User: The target is a DUF4160 domain-containing protein from Bacteroidota: MPTIIIVNGYRFYFYSNENDEPVHIHVEKAEGNAKYWLDPIQEAYSYDFTARQRKDIAKLVNEHCDTLKEAWYEYFK
The starting antibody Fv is: VH: QVQLVQSGAEVKKPGASVKVSCKASGYTFTNYDIEWVRQAPRQGLEWMGEIDPNYPYIRLNQKFKDRVTMTRDTSTSTVYMELSSLRSEDTAVYYCARDDHDALFAYWGQGTLVTVSS VL: DIVMTQTPLSLSVTPGQPASISCRSSQSLSGKGVPDLLYWYLHKPGQPPQLLIYEASNRASGVPDRFSGSGSGTDFTLKISRVEAEDVGVYYCMQYYEEPVTFGGGTKVEIK

A model of the two together, with the target as the first chain:
Amino acid sequence: MPTIIIVNGYRFYFYSNENDEPVHIHVEKAEGNAKYWLDPIQEAYSYDFTARQRKDIAKLVNEHCDTLKEAWYEYFK
Amino acid sequence: QVQLVQSGAEVKKPGASVKVSCKASGYTFTNYDIEWVRQAPRQGLEWMGEIDPNYPYIRLNQKFKDRVTMTRDTSTSTVYMELSSLRSEDTAVYYCARDDHDALFAYWGQGTLVTVSS
Amino acid sequence: DIVMTQTPLSLSVTPGQPASISCRSSQSLSGKGVPDLLYWYLHKPGQPPQLLIYEASNRASGVPDRFSGSGSGTDFTLKISRVEAEDVGVYYCMQYYEEPVTFGGGTKVEIK
């Protein structure tokens, strides 16, 4: 499970066996976890995050989207 | 100084739309979300939704999902909230407020009275 | 939706005396590795709402230290140690723990 970035305590990562899915990222902090599609950006699911945390995560995904997609394609090439 | 200046009061008929503007100054416009809150006469405050003006990115109270549109113009540092299919119960003062992360809704606009009457 | 219930609905307070306002949420605002996302506002007539307390217990910038917030989970309290004439208005609690953002029904504070 490569960690791509850590921002504000949120760990952005993907599983090493995800190459048959559309480009996406997993996010975790404490007991919270979420998944975002990256093309287009869309929340797939979110567990144990508050409304404020979900808002903050969406902003970070939008801000770092190019970095996250580049890391995915590099890893799964 | 952070300022949010809203458009003036409006009188509308049922079924019409209203578009309220909120012009921001004194900070980097795209760094903060703008929230919309209303208060009907003799009632409490009601959250309508928010816009991140950077992307943009919008989150709405589901109560208003089909009737509210939020947009922004980065060249004028202005957000807009449009409420359609107006009803008499939409008569309220509409506020914009800046989301300051920890200190949510720390800066508010002056409010815009929207009156819906036949 | 999280329902926020404030008590009392109104207070009439002698100047210089303490006041206490209760806010109860229909579900816990604790957990998920964050502070309790509970906020207090004062709405004076003819002005927009003014933030007093953020994250249950932190005073906002410029708010006098006679205002304090406490509580966790479902039960929260705003205290004014010595009520002054400028403190009149309607006090609201608000939660940002779960969408939609919801406010309490308000507590009107007036001087007797």
Where is the site?

Reply: It covers a helical stretch and nearby loop and strand residues. All structures and outcomes here are computed predictions, untested by experiment. H: and L: mark the binder's heavy and light chains, unprefixed residues are the target's, and numbering is sequential along each chain.

Each variant is compared with the reference, the best design so far. The start cannot be placed reliably on the target, so its residues' contacts are unknown.

User: Does L:Y97H+L:E98V, in CDR-L3, make this a weaker binder?

Reply: Not weaker, just equivalent in the prediction. L:His97 rests against Thr50 and forms a backbone-to-backbone hydrogen bond with Ala51, while L:Val98 grazes Ala51.

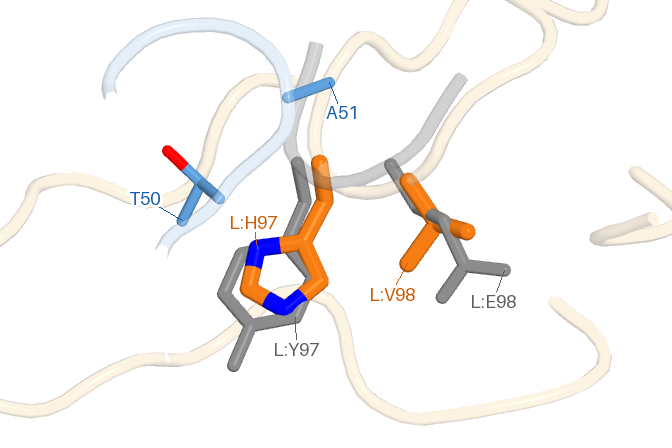
L:Y97H+L:E98V near Thr50 and Ala51, with old side chains gray, new ones orange and target residues blue. Only one of the repeated predictions is pictured each time, with dashes for its possible hydrogen bonds; the text counts only contacts that most of the models share.

User: Would H:R59E, in CDR-H2, disrupt binding?

Reply: Yes, predicted binding suffers. No dependable pose emerges to explain the cost of reversing this charge.

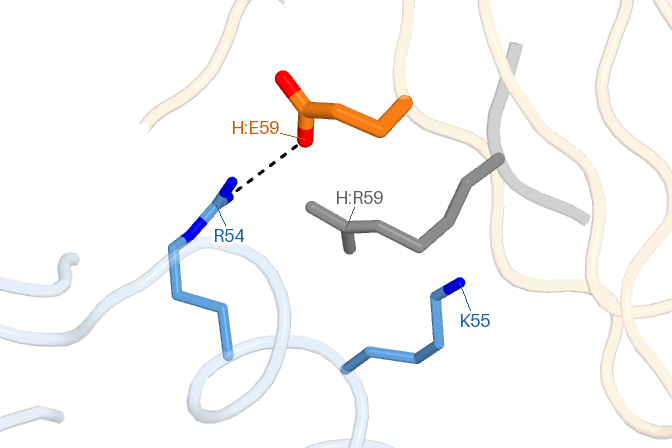
H:R59E near Arg54 and Lys55.

User: Is L:Y97T likely to gain or lose affinity?

Reply: Likely neither; predicted affinity holds. Trading the ring for a small hydroxyl side chain leaves the placement uncertain.

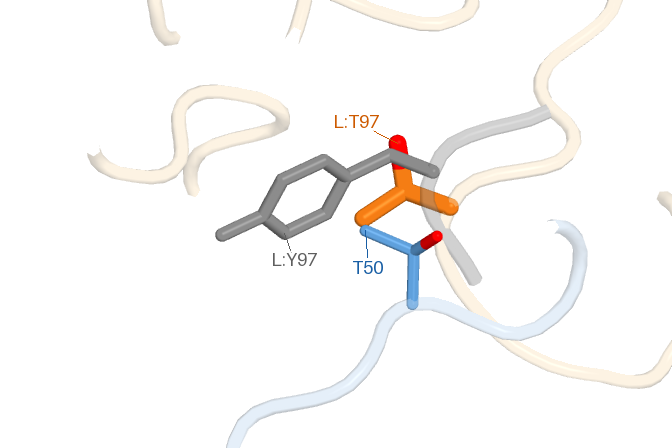
L:Y97T beside Thr50.

User: Might H:D102E, in CDR-H3, weaken the binder?

Reply: It is predicted to be equivalent. The acid grows by one carbon, and the pose stays unresolved.

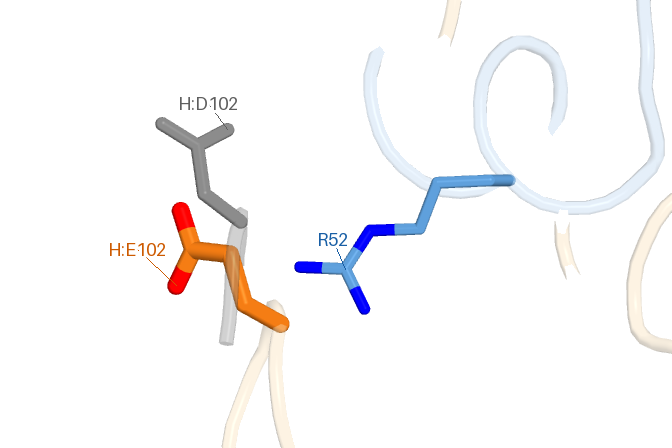
H:D102E beside Arg52.

User: Would H:D52N, in CDR-H2, disrupt binding?

Reply: No, modelled binding looks undisturbed. The neutral amide only brushes Lys59, perhaps too lightly to matter.

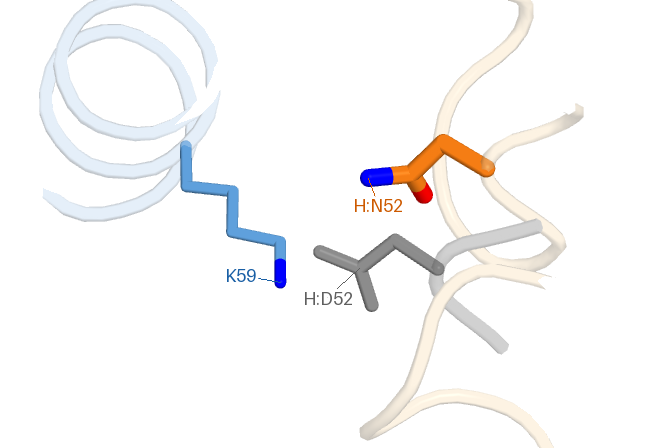
H:D52N beside Lys59.

User: Assess whether H:R59Y+H:D102E gains or loses affinity.

Reply: Probably neither, by the prediction. H:Tyr59 lies against Lys55 and H:Glu102 just reaches Arg52, with no net advantage.

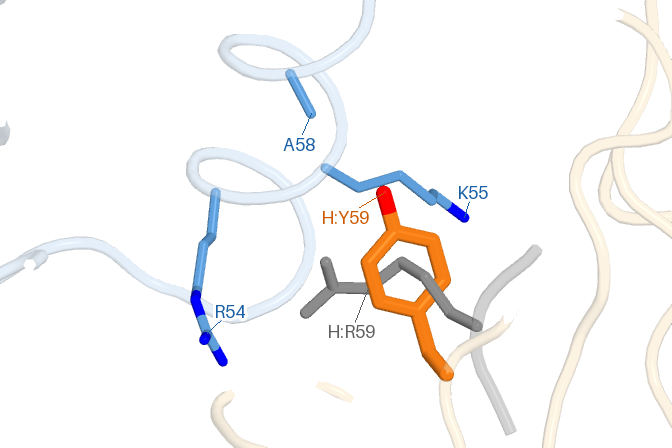
H:R59Y near Arg54, Lys55 and Ala58.

User: Does H:D33E+L:Y96F+L:E99Q, spanning CDR-H1 and CDR-L3, make a weaker binder?

Reply: Yes, a weaker one is predicted. It lengthens one acid, removes a hydroxyl and neutralizes another acid. There is no reliable pose, and no single edit can be blamed.

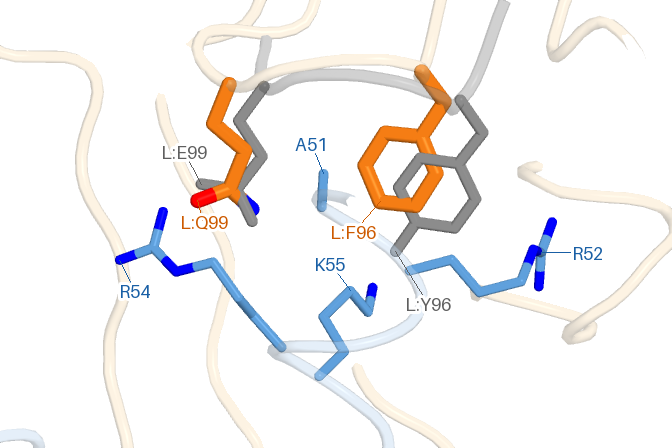
L:Y96F+L:E99Q near Ala51, Arg52, Arg54 and Lys55.

User: Would H:D52N+L:Y39R+L:Y97D disrupt binding?

Reply: Yes, computed binding is worse, and the placement is uncertain. H:D52N alone is neutral, which points toward the light-chain edits or the combination.

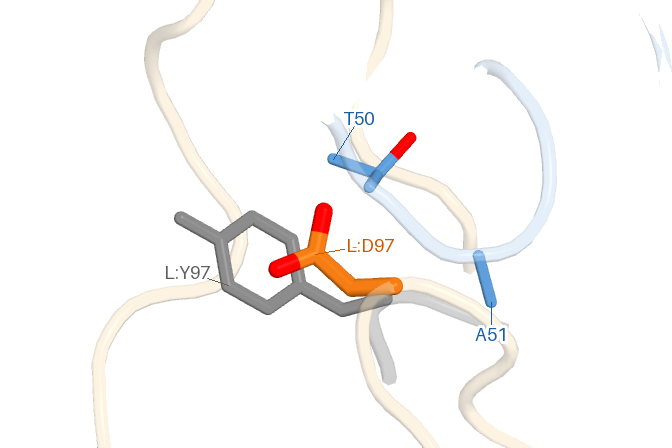
L:Y97D near Thr50 and Ala51.

User: Should H:D102A gain or lose affinity?

Reply: Affinity is expected to hold, again without a settled pose. In this background, removing the acid matters as little as lengthening it.

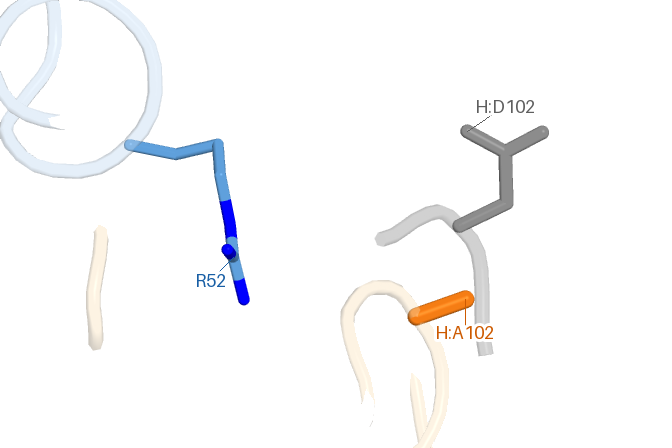
H:D102A beside Arg52.

User: I wonder whether L:K32Y+L:Y96E, in CDR-L1 and CDR-L3, weakens binding.

Reply: Predicted binding is about the same. The pair makes the light chain more negative but yields no trustworthy contacts.

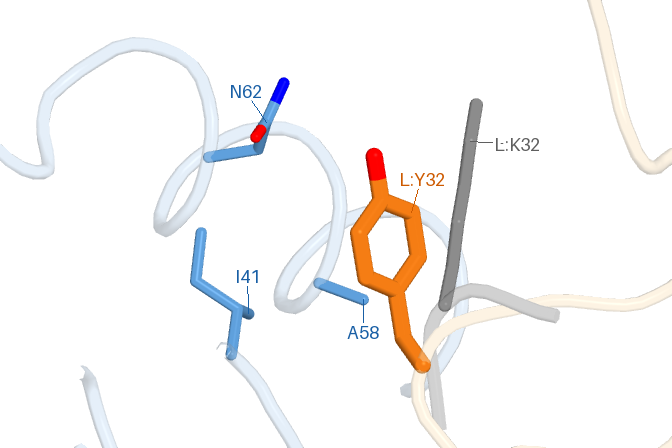
L:K32Y near Ile41, Ala58 and Asn62, with the old binder laid onto the new pose.

User: Would H:Y55E+L:Y97S disrupt binding?

Reply: No, it looks undisturbed in the prediction, so the start remains the reference. H:Glu55, in CDR-H2, finds no lasting partner. L:Ser97 makes the same backbone hydrogen bond with Ala51 as histidine does, suggesting that this bond needs no ring.

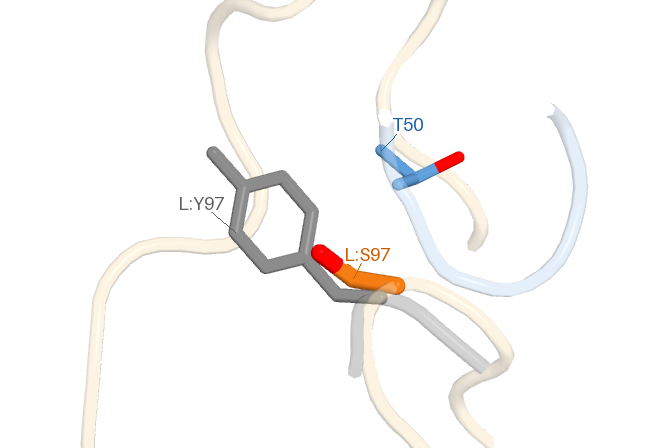
L:Y97S beside Thr50.

User: Assess whether H:D99E, in CDR-H3, gains or loses affinity.

Reply: A large gain is predicted, and this becomes the reference. H:Glu99 forms a salt bridge with Lys55. In this background, the extra carbon may bring the carboxylate close enough to the lysine to help settle the complex.

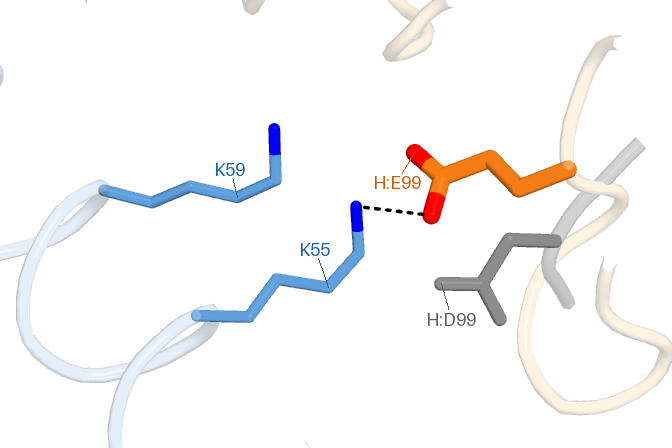
H:D99E near Lys55 and Lys59.

User: Does H:D52Q+H:N54K+L:L37Q make a weaker binder?

Reply: In the reference, H:Asp52 forms a salt bridge with Lys59, its CDR-H2 neighbor H:Asn54 has no steady partner, and L:Leu37 in CDR-L1 lies against Thr50 and Arg52. The variant is predicted to be stronger, in fact, and becomes the reference.

H:Gln52 hydrogen-bonds to Asn62 and the backbone of Lys55 and Lys59, while resting on Ala58 and Lys59. H:Lys54 skims Asn62 and Glu63. L:Gln37 keeps the packing against Arg52 and adds a hydrogen bond to it.

Elsewhere, H:Glu99 gains a salt bridge with Lys59, H:Glu50 meets Lys55, and L:Lys32 trades contact with Phe49 for a backbone hydrogen bond to Gln53. H:Tyr57 leaves Asn62, and H:His101 loses its backbone bond to Arg52. The glutamines plausibly suit this polar surface because they can both pack and hydrogen-bond, though no edit is tested alone.

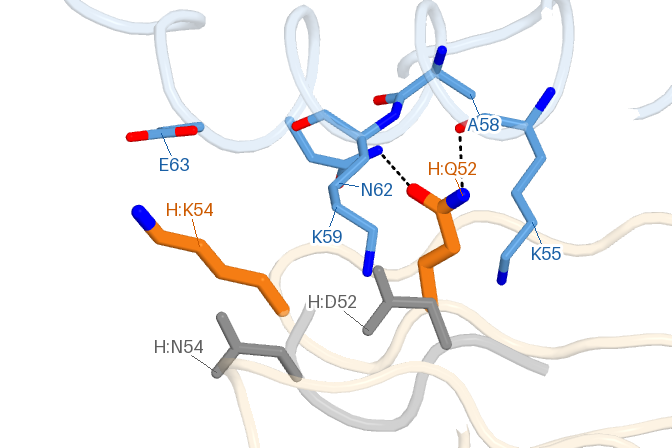
H:D52Q+H:N54K near Lys55, Ala58, Lys59, Asn62 and Glu63.

User: Would H:R59L disrupt binding?

Reply: H:Arg59 lies against Lys55 in the reference. Yes, predicted binding is severely disrupted, so arginine stays. The variant has no reliable pose. Short, branched leucine may be unable to reproduce arginine's packing, whereas tyrosine, tolerated in an earlier pair of edits, does reach Lys55.

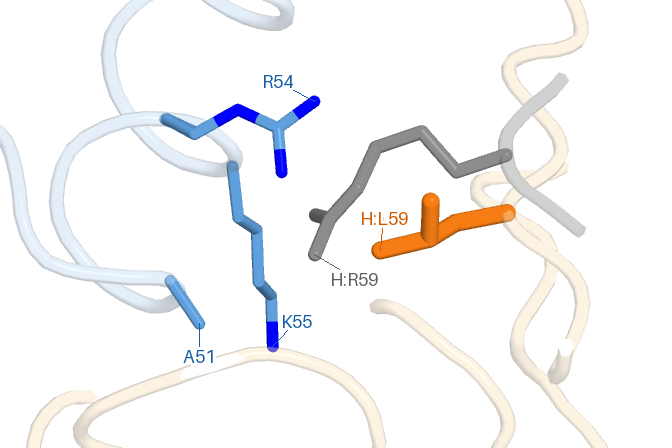
H:R59L near Ala51, Arg54 and Lys55.

User: Is H:P56W likely to gain or lose affinity?

Reply: H:Pro56, in CDR-H2, has no consistent target contact. Predicted affinity holds, and the reference is unchanged. Tryptophan finds no partner either, although H:Tyr55 gains contact with Glu63. The position probably lies outside the interface, where bulk adds little.

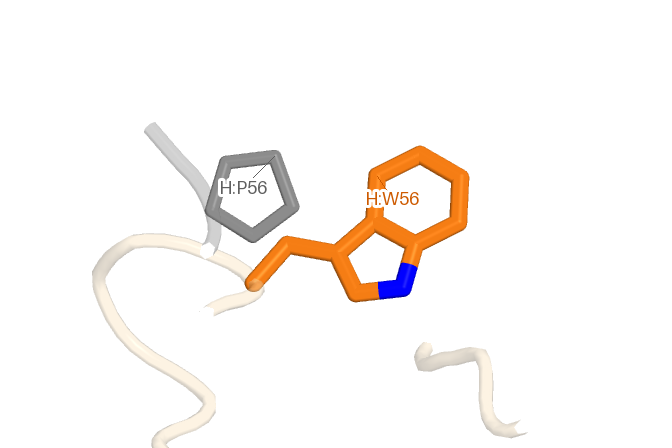
H:P56W, with no target residue close enough to draw.

User: Might H:E99D+L:G31K make a weaker binder?

Reply: H:Glu99 pairs with both Lys55 and Lys59, while L:Gly31 in CDR-L1 has no stable contact. The prediction is stronger binding, and both edits enter the reference.

H:Asp99 keeps only the Lys55 salt bridge. L:Lys31 lies along Thr50 and hydrogen-bonds to Gln53 and the Asp48 backbone. H:His101 regains its backbone bond to Arg52, while L:Lys32 lets go of Thr50 and Gln53. Lysine's length and terminal amine probably let it engage a loop that glycine cannot reach. That may outweigh the lost bridge, but the two edits' effects are not separated.

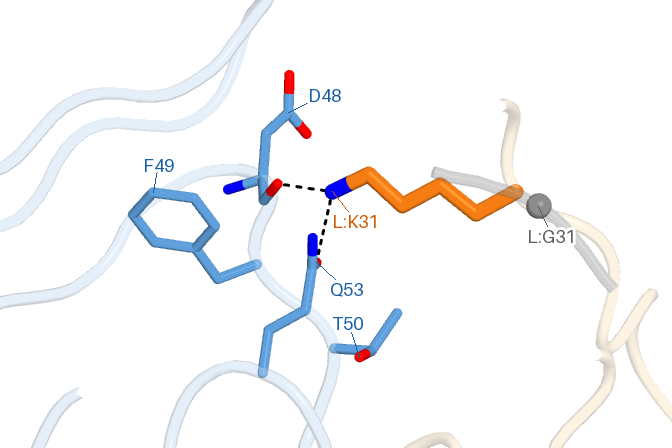
L:G31K near Asp48, Phe49, Thr50 and Gln53.

User: Would H:Y55F+H:D99M disrupt binding?

Reply: H:Tyr55 rests on Asn62 and Glu63, and H:Asp99 pairs with Lys55. Yes, modelled binding falls sharply, and the reference stands.

H:Phe55 keeps both contacts and adds Lys59, but H:Met99 hardly reaches Lys55. H:Arg59 leaves Lys55 and sits near the like-charged Arg54. H:Gln52 loses its bond to the Lys55 backbone, and H:Asp102 its salt bridge with Arg52. Removing the acid seems the likelier cause, since methionine cannot balance lysine's charge, though the missing tyrosine hydroxyl may contribute.

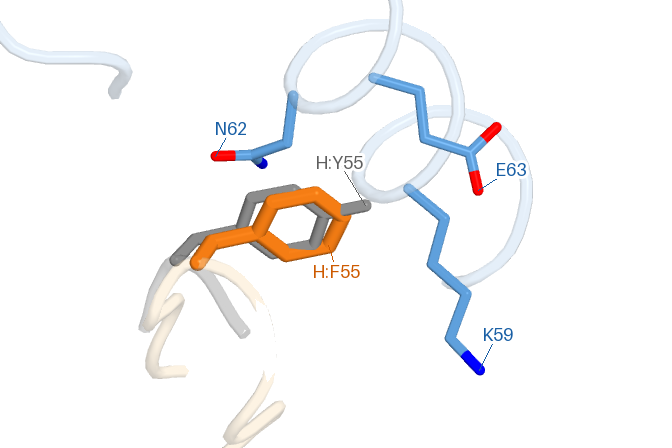
H:Y55F near Lys59, Asn62 and Glu63.

User: Which design is best overall?

Reply: The one carrying H:D52Q+H:N54K+L:G31K+L:L37Q, with H:Asp99 as in the start: VH: QVQLVQSGAEVKKPGASVKVSCKASGYTFTNYDIEWVRQAPRQGLEWMGEIQPKYPYIRLNQKFKDRVTMTRDTSTSTVYMELSSLRSEDTAVYYCARDDHDALFAYWGQGTLVTVSS VL: DIVMTQTPLSLSVTPGQPASISCRSSQSLSKKGVPDQLYWYLHKPGQPPQLLIYEASNRASGVPDRFSGSGSGTDFTLKISRVEAEDVGVYYCMQYYEEPVTFGGGTKVEIK
It is predicted to bind far better than the start, with a confidently modelled interface.

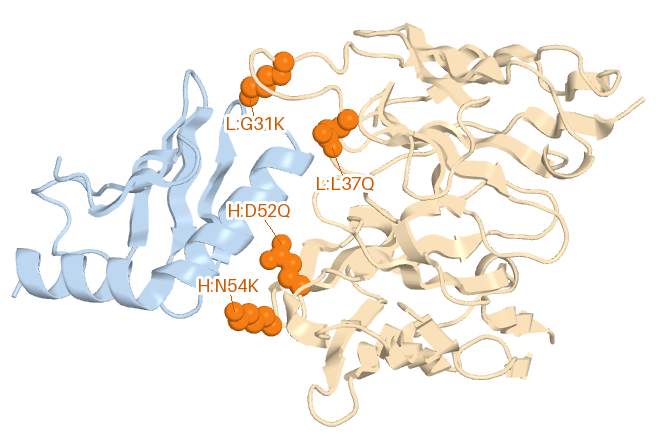
The whole final complex, with the target pale blue, the binder pale orange and side chains that differ from the start as orange spheres.

User: What does this target want from a binder?

Reply: The predictions favor acids facing its basic helix. H:Asp33, H:Glu35, H:Glu50 and H:Asp99 surround Lys55, with H:Asp33 also reaching Lys59. H:Asp102 and L:Glu55 pair with Arg52, and L:Glu99 with Arg54.

Around these, they favor long hydrogen-bonding side chains: H:Gln52 at the helix backbone, L:Gln37 and L:Tyr39 at Arg52, and L:Lys31 at Asp48 and Gln53. Tyrosines supply packing, with H:Tyr55 on Asn62 and Glu63, H:Tyr57 on Ile41 and Ala58, and L:Tyr96 on Ala51, Arg52 and Lys55.

They argue against leucine or glutamate in place of H:Arg59, and probably against removing the acid at H:Asp99, where aspartate and glutamate each appear in improved variants. Added bulk at H:Pro56 brings no predicted benefit.